Student: The target is a bacterial carboxymuconolactone decarboxylase-like domain-containing protein.

Target sequence: MNYAKISPKIMNPLYKCYDEIQKCELDQSLILLVEMRTSQINGCAYCCRLHAEMGRKLGIEEEKLDKLPGWFNSRIYNQKEVLALEWCEALTIGLRDKDLNDLRERLEELFSEKELVDLTSAISVMNALNRMAISIGDHS

Starting minibinder: GHQEQIEVLKAKMDKAILKGLAGLAHRLDLAIDMVREAAAEGETTEEAKEEVIEFLQSYKEVNSTNPDIVDIINKVFEEFNN

Computed backbone of the complex, before any changes:
Amino acid sequence: MNYAKISPKIMNPLYKCYDEIQKCELDQSLILLVEMRTSQINGCAYCCRLHAEMGRKLGIEEEKLDKLPGWFNSRIYNQKEVLALEWCEALTIGLRDKDLNDLRERLEELFSEKELVDLTSAISVMNALNRMAISIGDHS
Amino acid sequence: GHQEQIEVLKAKMDKAILKGLAGLAHRLDLAIDMVREAAAEGETTEEAKEEVIEFLQSYKEVNSTNPDIVDIINKVFEEFNN
């Protein structure tokens, strides 16, 4: 179903939040990598395709896009990207069973409070959009 | 016809991506799917246009303070009416 057309009063603010995240001070390539990785974890084919298209058009390094499914075993990601990717993994897979304190402390050493809120919001919003597309979307 | 509508939406989606408007890019991609579905169901180009305008108008209203979003959506409307 086209849920954004069916329920615009609920869905429009969610897409607006997604647009507002793109205005934050975090590196936009880092945000896109994290959103794409979140989509890969959830298995959202539509979101994976769209983020790959955006990444290529925005000139993100092709190797970073291509290696993202195996990011943990690659050395091309910088320290902030590695922590952000760890964060999206922790928030997306098995969250209820995780102790986040150590990882959050490591993130706080590299990200300001505002950056951490914005990063966490990006991951949270992408999980919501992935769930909508996977469960009731019509995309291939 | 419908293919021309899709080409307009794709061009504006590209512009949205380059401006860092990921949410608008998602909406324009959904609008492309709406035109494809309308064509497959035998709707006229005018019927497809009306649905897309309504769909994008609601997003424009929520983003009335974002001049880049408003401008891109208005240009879709202009090209659909030409």
């Amino acid at each position: 179903m086209n849920y954004a057309k069916i329920s615009p009063k609920i869905m429009n603010p969610l897409y607006k939040c997604y647009d507002e995240i793109q205005k934050c001070e975090l590196d936009q390539s880092l945000i896109l990598l994290v959103e794409m990785r979140t989509s890969q974890i959830n298995g959202c084919a539509y979101c994976c395709r769209l983020h790959a298209e955006m990444g290529r058009k925005l000139g993100i390094e092709e190797e970073k896009l291509d290696k993202l499914p195996g990011w943990f075993n690659s050395r091309i990601y910088n320290q902030k990207e590695v922590l952000a990717l760890e964060w999206c993994e922790a928030l997306t897979i098995g969250l209820r069973d995780k102790d986040l304190n150590d990882l959050r402390e490591r993130l706080e050493e590299l990200f300001s409070e505002k950056e951490l809120v914005d990063l966490t919001s990006a991951i949270s919003v992408m999980n919501a959009l992935n769930r909508m597309a996977i469960s009731i979307g019509d995309h291939s | 016809g419908h293919q021309e509508q899709i080409e307009v939406l794709k061009a504006k989606m590209d512009k949205a991506i380059l401006k860092g408007l990921a949410g608008l890019a998602h909406r324009l991609d959904l609008a492309i799917d709406m035109v494809r579905e309308a064509a497959a169901e035998g709707e006229t180009t005018e019927e497809a246009k009306e649905e897309v305008i309504e769909f994008l108008q609601s997003y424009k209203e929520v983003n009335s303070t974002n001049p880049d979003i408003v401008d891109i959506i208005n240009k879709v409307f202009e090209e659909f009416n030409n």

All structures and binding effects here are predictions from computer-modelled interfaces, not measurements.

What happens with Ile17→Thr and Gly23→Ala in the binder?

Tutor: The modelled interaction gets much weaker, so neither mutation is kept. Ile17 lay against target Met54, Lys57 and Leu58, while Gly23's backbone hydrogen-bonded to target Asp19. The new design cannot be placed reliably; lost hydrophobic contact and crowding are both possible causes.

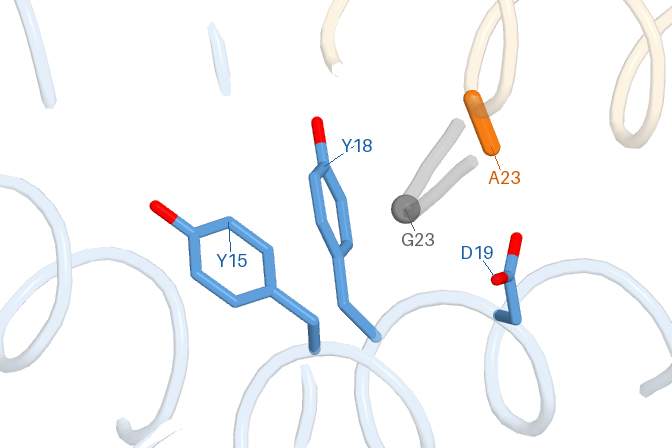
Gly23→Ala overlaid on the earlier pose near target Tyr15, Tyr18 and Asp19, with old side chains gray, new ones orange and target residues blue. Each close-up shows one of several predicted models, with close polar atoms joined by dashes; the text follows the consensus of the predictions, so the two can differ.

Student: What about Asp29→His?

Tutor: It is predicted to be damaging. Aspartate formed a salt bridge with target Arg49 and a hydrogen bond with target Tyr46. Histidine still contacts both, but its hydrogen bond to the arginine probably cannot replace the charge pairing.

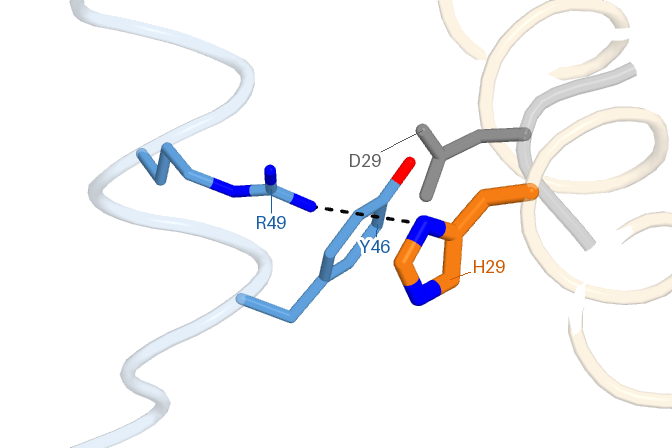
Asp29→His beside target Tyr46 and Arg49.

Student: And Glu51→Tyr with Tyr59→Thr?

Tutor: The modelled interaction weakens greatly. Tyr59 rested against target Asn12, Tyr15 and Lys16 and hydrogen-bonded to Asp19, whereas the shorter threonine only grazes Asn12. Binder position 51 stays peripheral, making the loss of Tyr59 the likelier cause.

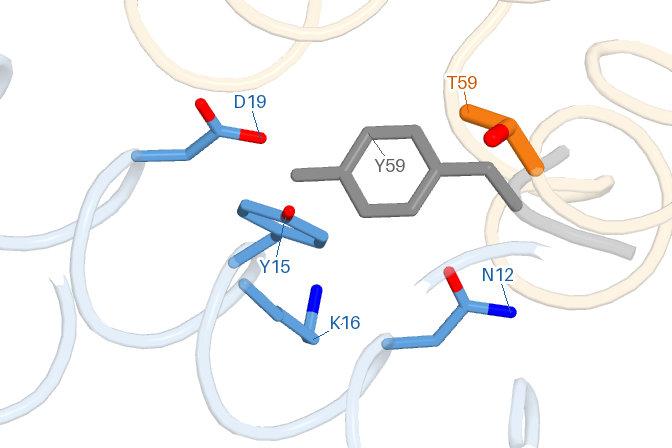
Tyr59→Thr with target Asn12, Tyr15, Lys16 and Asp19.

Student: How do Leu24→His and Ser58→Ala fare?

Tutor: The pair is predicted to be damaging. Binder position 24 keeps its backbone hydrogen bond to target Asp19. Alanine lacks serine's hydroxyl, and position 58 loses its hydrogen bonds to target Asn12, which may explain the decline.

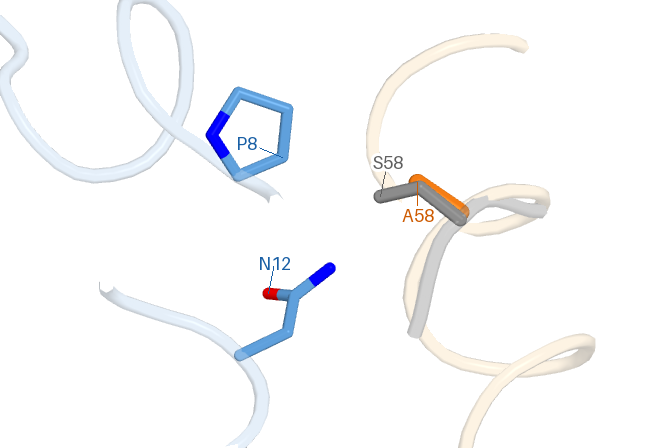
Ser58→Ala near target Pro8 and Asn12.

Student: What do Arg27→Glu and Leu30→Tyr do?

Tutor: They make the modelled interaction much weaker. Tyr30 settles against target Asn2, Tyr3, Ala4 and Tyr15, where leucine made little contact. But Glu27 loses arginine's packing against target Tyr15 and its hydrogen bond to Asn12. A carboxylate may suit this largely nonpolar patch poorly, though either mutation could be responsible.

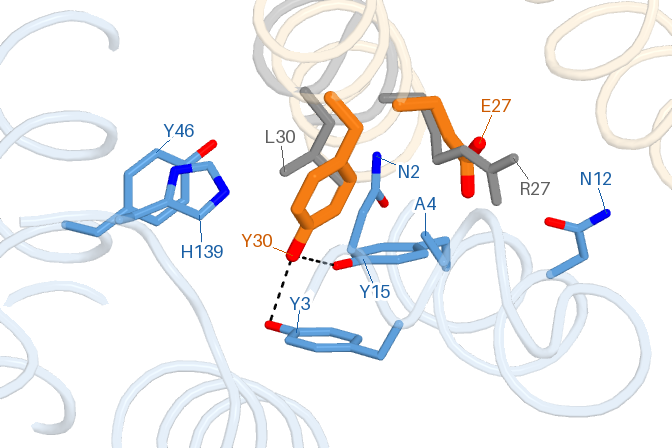
Arg27→Glu and Leu30→Tyr among target Tyr3, Ala4, Asn12 and Tyr15.

Student: And His26→Ile with Val62→Tyr?

Tutor: This design is predicted to be highly damaging. Ile26 still meets target Tyr15, Tyr18 and Leu50 but cannot make histidine's hydrogen bond to Tyr18. Tyr62 adds contact with target Pro13 while losing a backbone hydrogen bond to Lys16. Those polar losses may contribute.

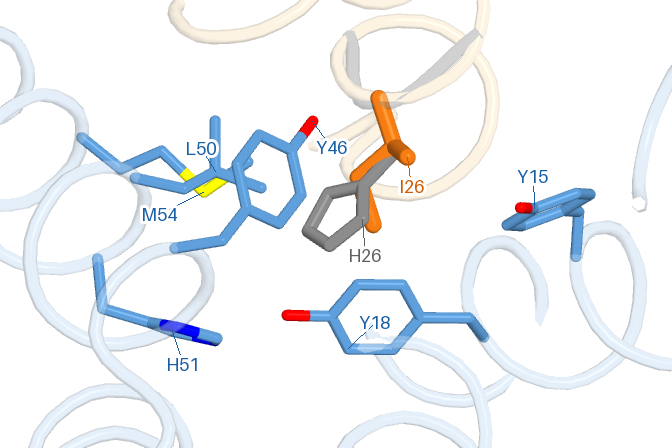
His26→Ile amid target Tyr15, Tyr18, Tyr46 and Leu50.

Student: What about Ala22→Pro and Leu30→Phe?

Tutor: The modelled interaction gets stronger, making this the best design so far. Pro22 retains alanine's packing against target Tyr18, Gln22 and Met54, loses a backbone hydrogen bond to Asp19, and may stiffen the start of the binder's second helix. Phe30 reaches farther than leucine, covering target Asn2, Tyr3, Ala4 and Tyr15. Their contributions cannot be separated.

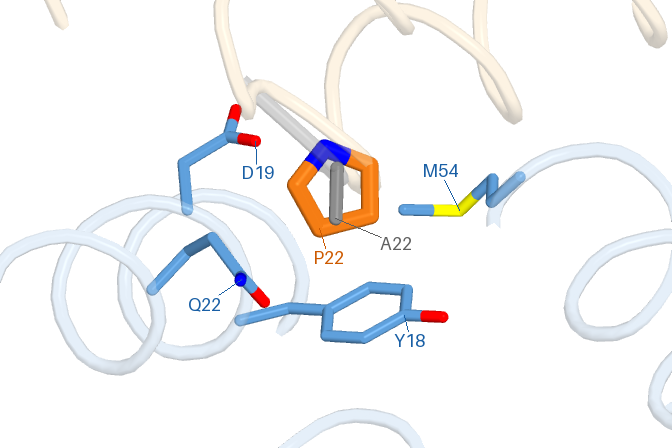
Ala22→Pro beside target Tyr18, Asp19, Gln22 and Met54.

Student: On that design, what does Gly20→Asn do?

Tutor: It is predicted to be severely damaging. Gly20 sits in a binder loop, scarcely meeting target Asp19 and Gln22, yet asparagine leaves no dependable binding pose. The loop may need backbone angles that glycine adopts most easily.

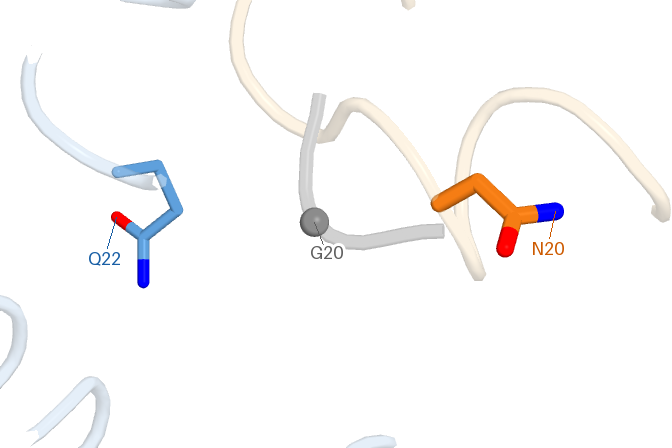
Gly20→Asn overlaid on the earlier pose near target Gln22.

Student: And Arg27→Ile with Val62→Tyr?

Tutor: These are predicted to be tolerated, without gain, so neither is kept. Ile27 stays against target Tyr15 but gives up arginine's contacts with Ala4 and Asn12. Tyr62 again trades a backbone hydrogen bond to target Lys16 for broader packing.

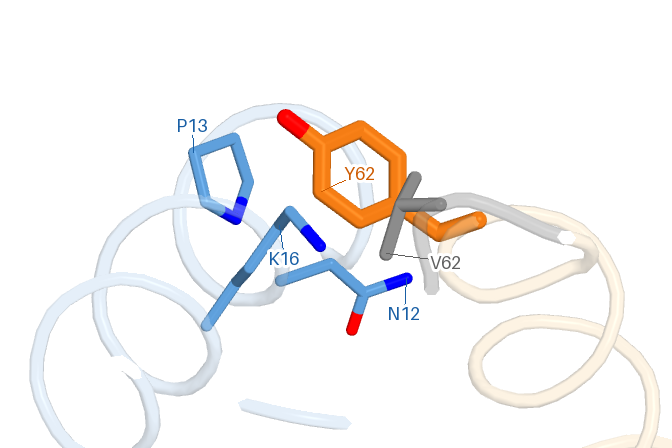
Val62→Tyr with target Asn12, Pro13 and Lys16.

Student: What if Gly20→Asn comes with His26→Gln?

Tutor: The modelled interaction becomes far weaker. Gln26 preserves histidine's packing against target Tyr15 and Tyr46, while Asn20 only skims the target and the binder's first helix loses contacts. Given its effect alone, Asn20 is the main suspect.

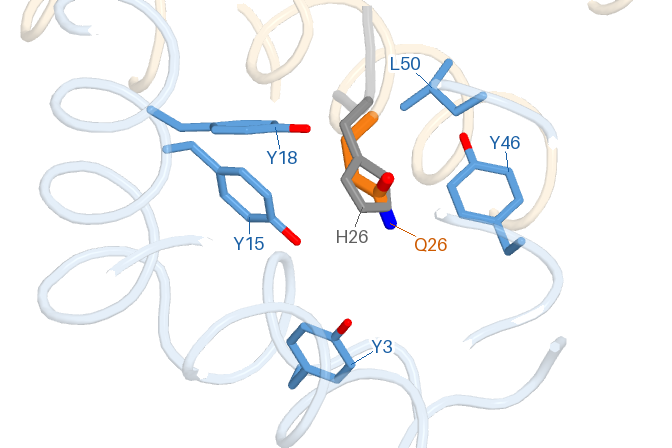
His26→Gln among target Tyr15, Tyr18 and Tyr46.

Student: How does Arg27→Ile fare alone?

Tutor: It is predicted to be advantageous and joins the best design so far. Isoleucine loses the hydrogen bond to target Asn12 but keeps contact with Tyr15, and binder His26 gains packing against target Tyr18 and Leu50. A compact hydrophobic residue may seat this helix better. The comparison also suggests that Val62→Tyr cancelled this benefit earlier.

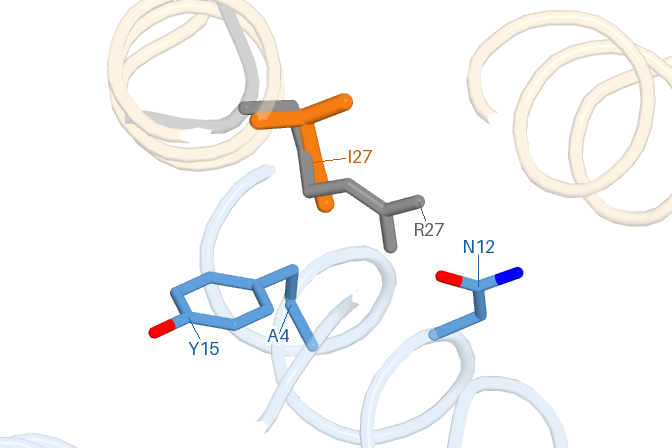
Arg27→Ile beside target Ala4, Asn12 and Tyr15.

Student: From there, what about Ile27→Asn and Val62→Gln?

Tutor: The modelled interaction weakens sharply. Asn27 still touches target Tyr15, but offers the ring a polar amide in place of hydrocarbon. Gln62 loses valine's backbone hydrogen bond to target Lys16, and binder Leu24 loses its bond to target Asp19. Both mutations may contribute.

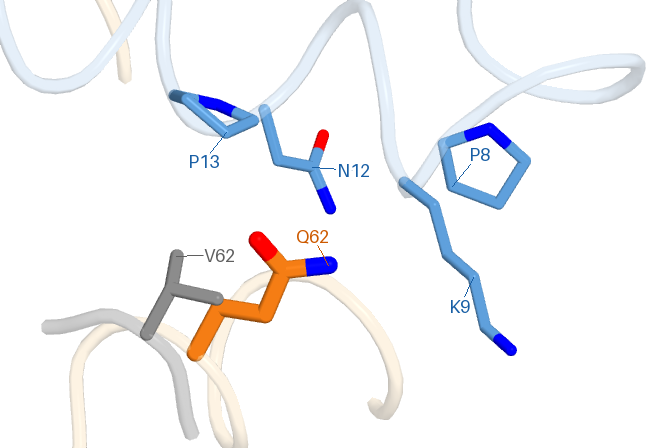
Val62→Gln near target Pro8, Lys9, Asn12 and Pro13.

Student: And Asp14→Glu with Leu18→Ala?

Tutor: The modelled interaction is essentially unchanged, and neither is kept. Both positions largely let go of target Lys57, including Asp14's salt bridge, suggesting that these contacts are dispensable or offset by new packing elsewhere.

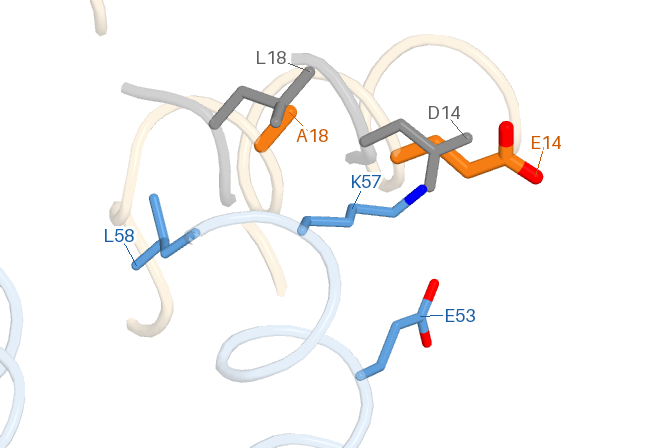
Asp14→Glu and Leu18→Ala near target Glu53, Lys57 and Leu58.

Student: What does Gly20→Tyr do?

Tutor: It is predicted to be very damaging. Glycine hardly reached target Gln22, and with tyrosine the binder has no trustworthy placement. Lost contacts do not explain this, which again points to loop shape.

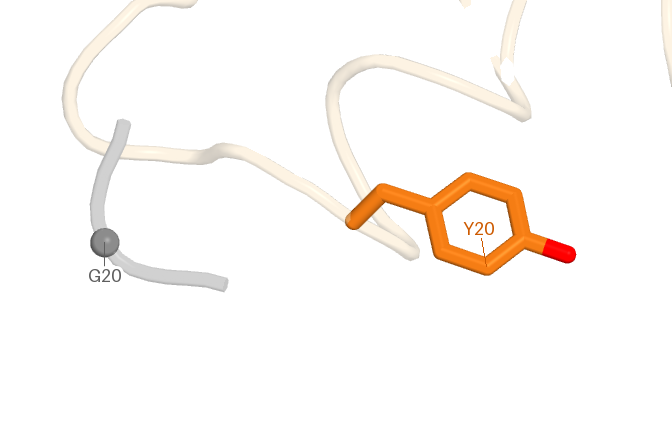
Gly20→Tyr overlaid on the earlier pose, with no target residue close enough to draw.

Student: How about Leu18→Met and Phe55→Met?

Tutor: The pair is predicted to be tolerated, with no benefit to carry forward. Met18 lies against target Lys57 as leucine did, and Met55 keeps target Lys5 while losing Ala4. Flexible hydrophobic side chains seem adequate here.

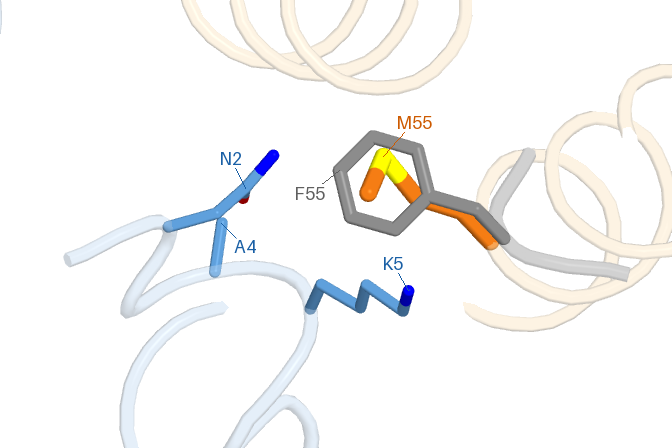
Phe55→Met beside target Asn2, Ala4 and Lys5.

Student: And Ile27→Leu?

Tutor: The modelled interaction stays about the same, so isoleucine remains. Both isomers rest against target Tyr15, suggesting that hydrophobic character matters more than branching.

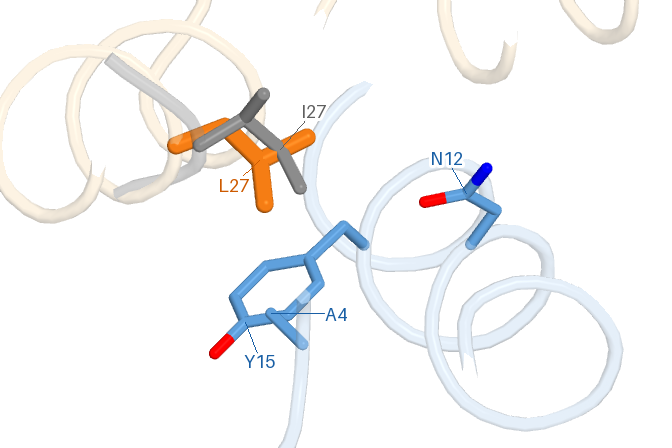
Ile27→Leu with target Ala4, Asn12 and Tyr15.

Student: What happens with Met13→Lys and Ser58→Gln?

Tutor: The modelled interaction gets stronger, and both are kept. Gln58 exchanges serine's hydrogen bond to target Asn12 for packing against Pro8. Met13 only brushed target Leu50, while Lys13 approaches target Arg49, a like charge that does not explain the gain. New contacts elsewhere may help, including a hydrogen bond from binder His26 to target Tyr15.

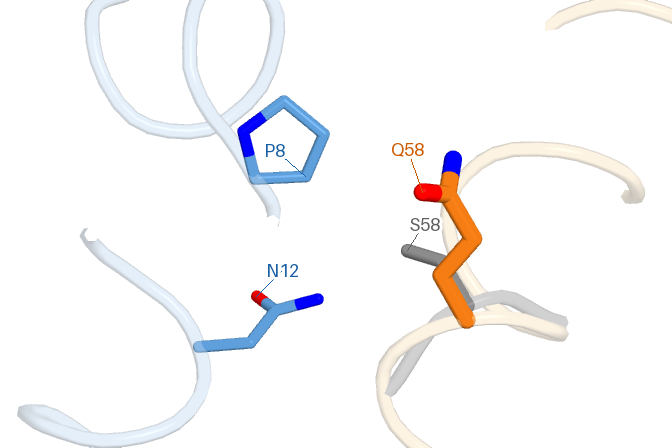
Ser58→Gln near target Pro8 and Asn12.

Student: Which design is best overall?

Tutor: The one carrying Met13→Lys, Ala22→Pro, Arg27→Ile, Leu30→Phe and Ser58→Gln. Its interface is confidently modelled, and its predicted interaction is much stronger than the starting design's.

Final sequence: GHQEQIEVLKAKKDKAILKGLPGLAHILDFAIDMVREAAAEGETTEEAKEEVIEFLQQYKEVNSTNPDIVDIINKVFEEFNN

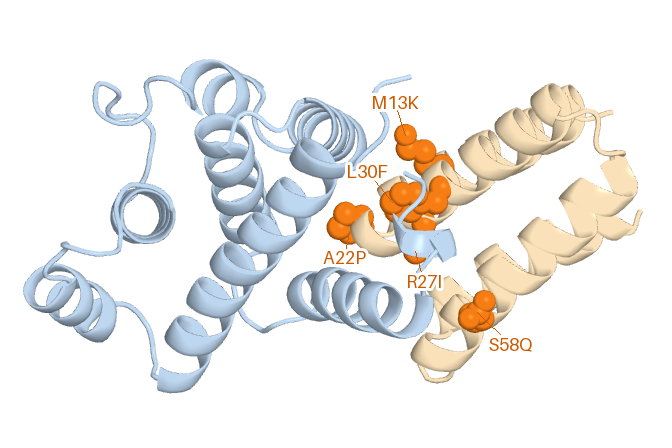
The final complex, with the target pale blue, the binder pale orange and side chains that differ from the start as orange spheres.

Student: What does this target want from a binder?

Tutor: The predictions favor hydrophobic packing around target Tyr15, with isoleucine or leucine at binder position 27 and with Phe30, whose benefit appears only jointly with Pro22. Binder His26 and Tyr59 combine ring packing with hydrogen bonds in the same region, while Ile17 covers target Leu50 and Met54.

They also favor keeping polar anchors: binder Asp29 near target Tyr46 and Arg49, backbone hydrogen bonds from binder Gly23 and Leu24 to target Asp19, and another from binder Val62 to target Lys16. Binder positions 14, 18 and 55 look more forgiving, and Lys13 and Gln58 are favored as a pair.

Above all, they argue against replacing binder Gly20, despite its minimal contact. Paired mutations also caution against shrinking the binder's Tyr59, enlarging its Val62, or putting glutamate or asparagine at position 27.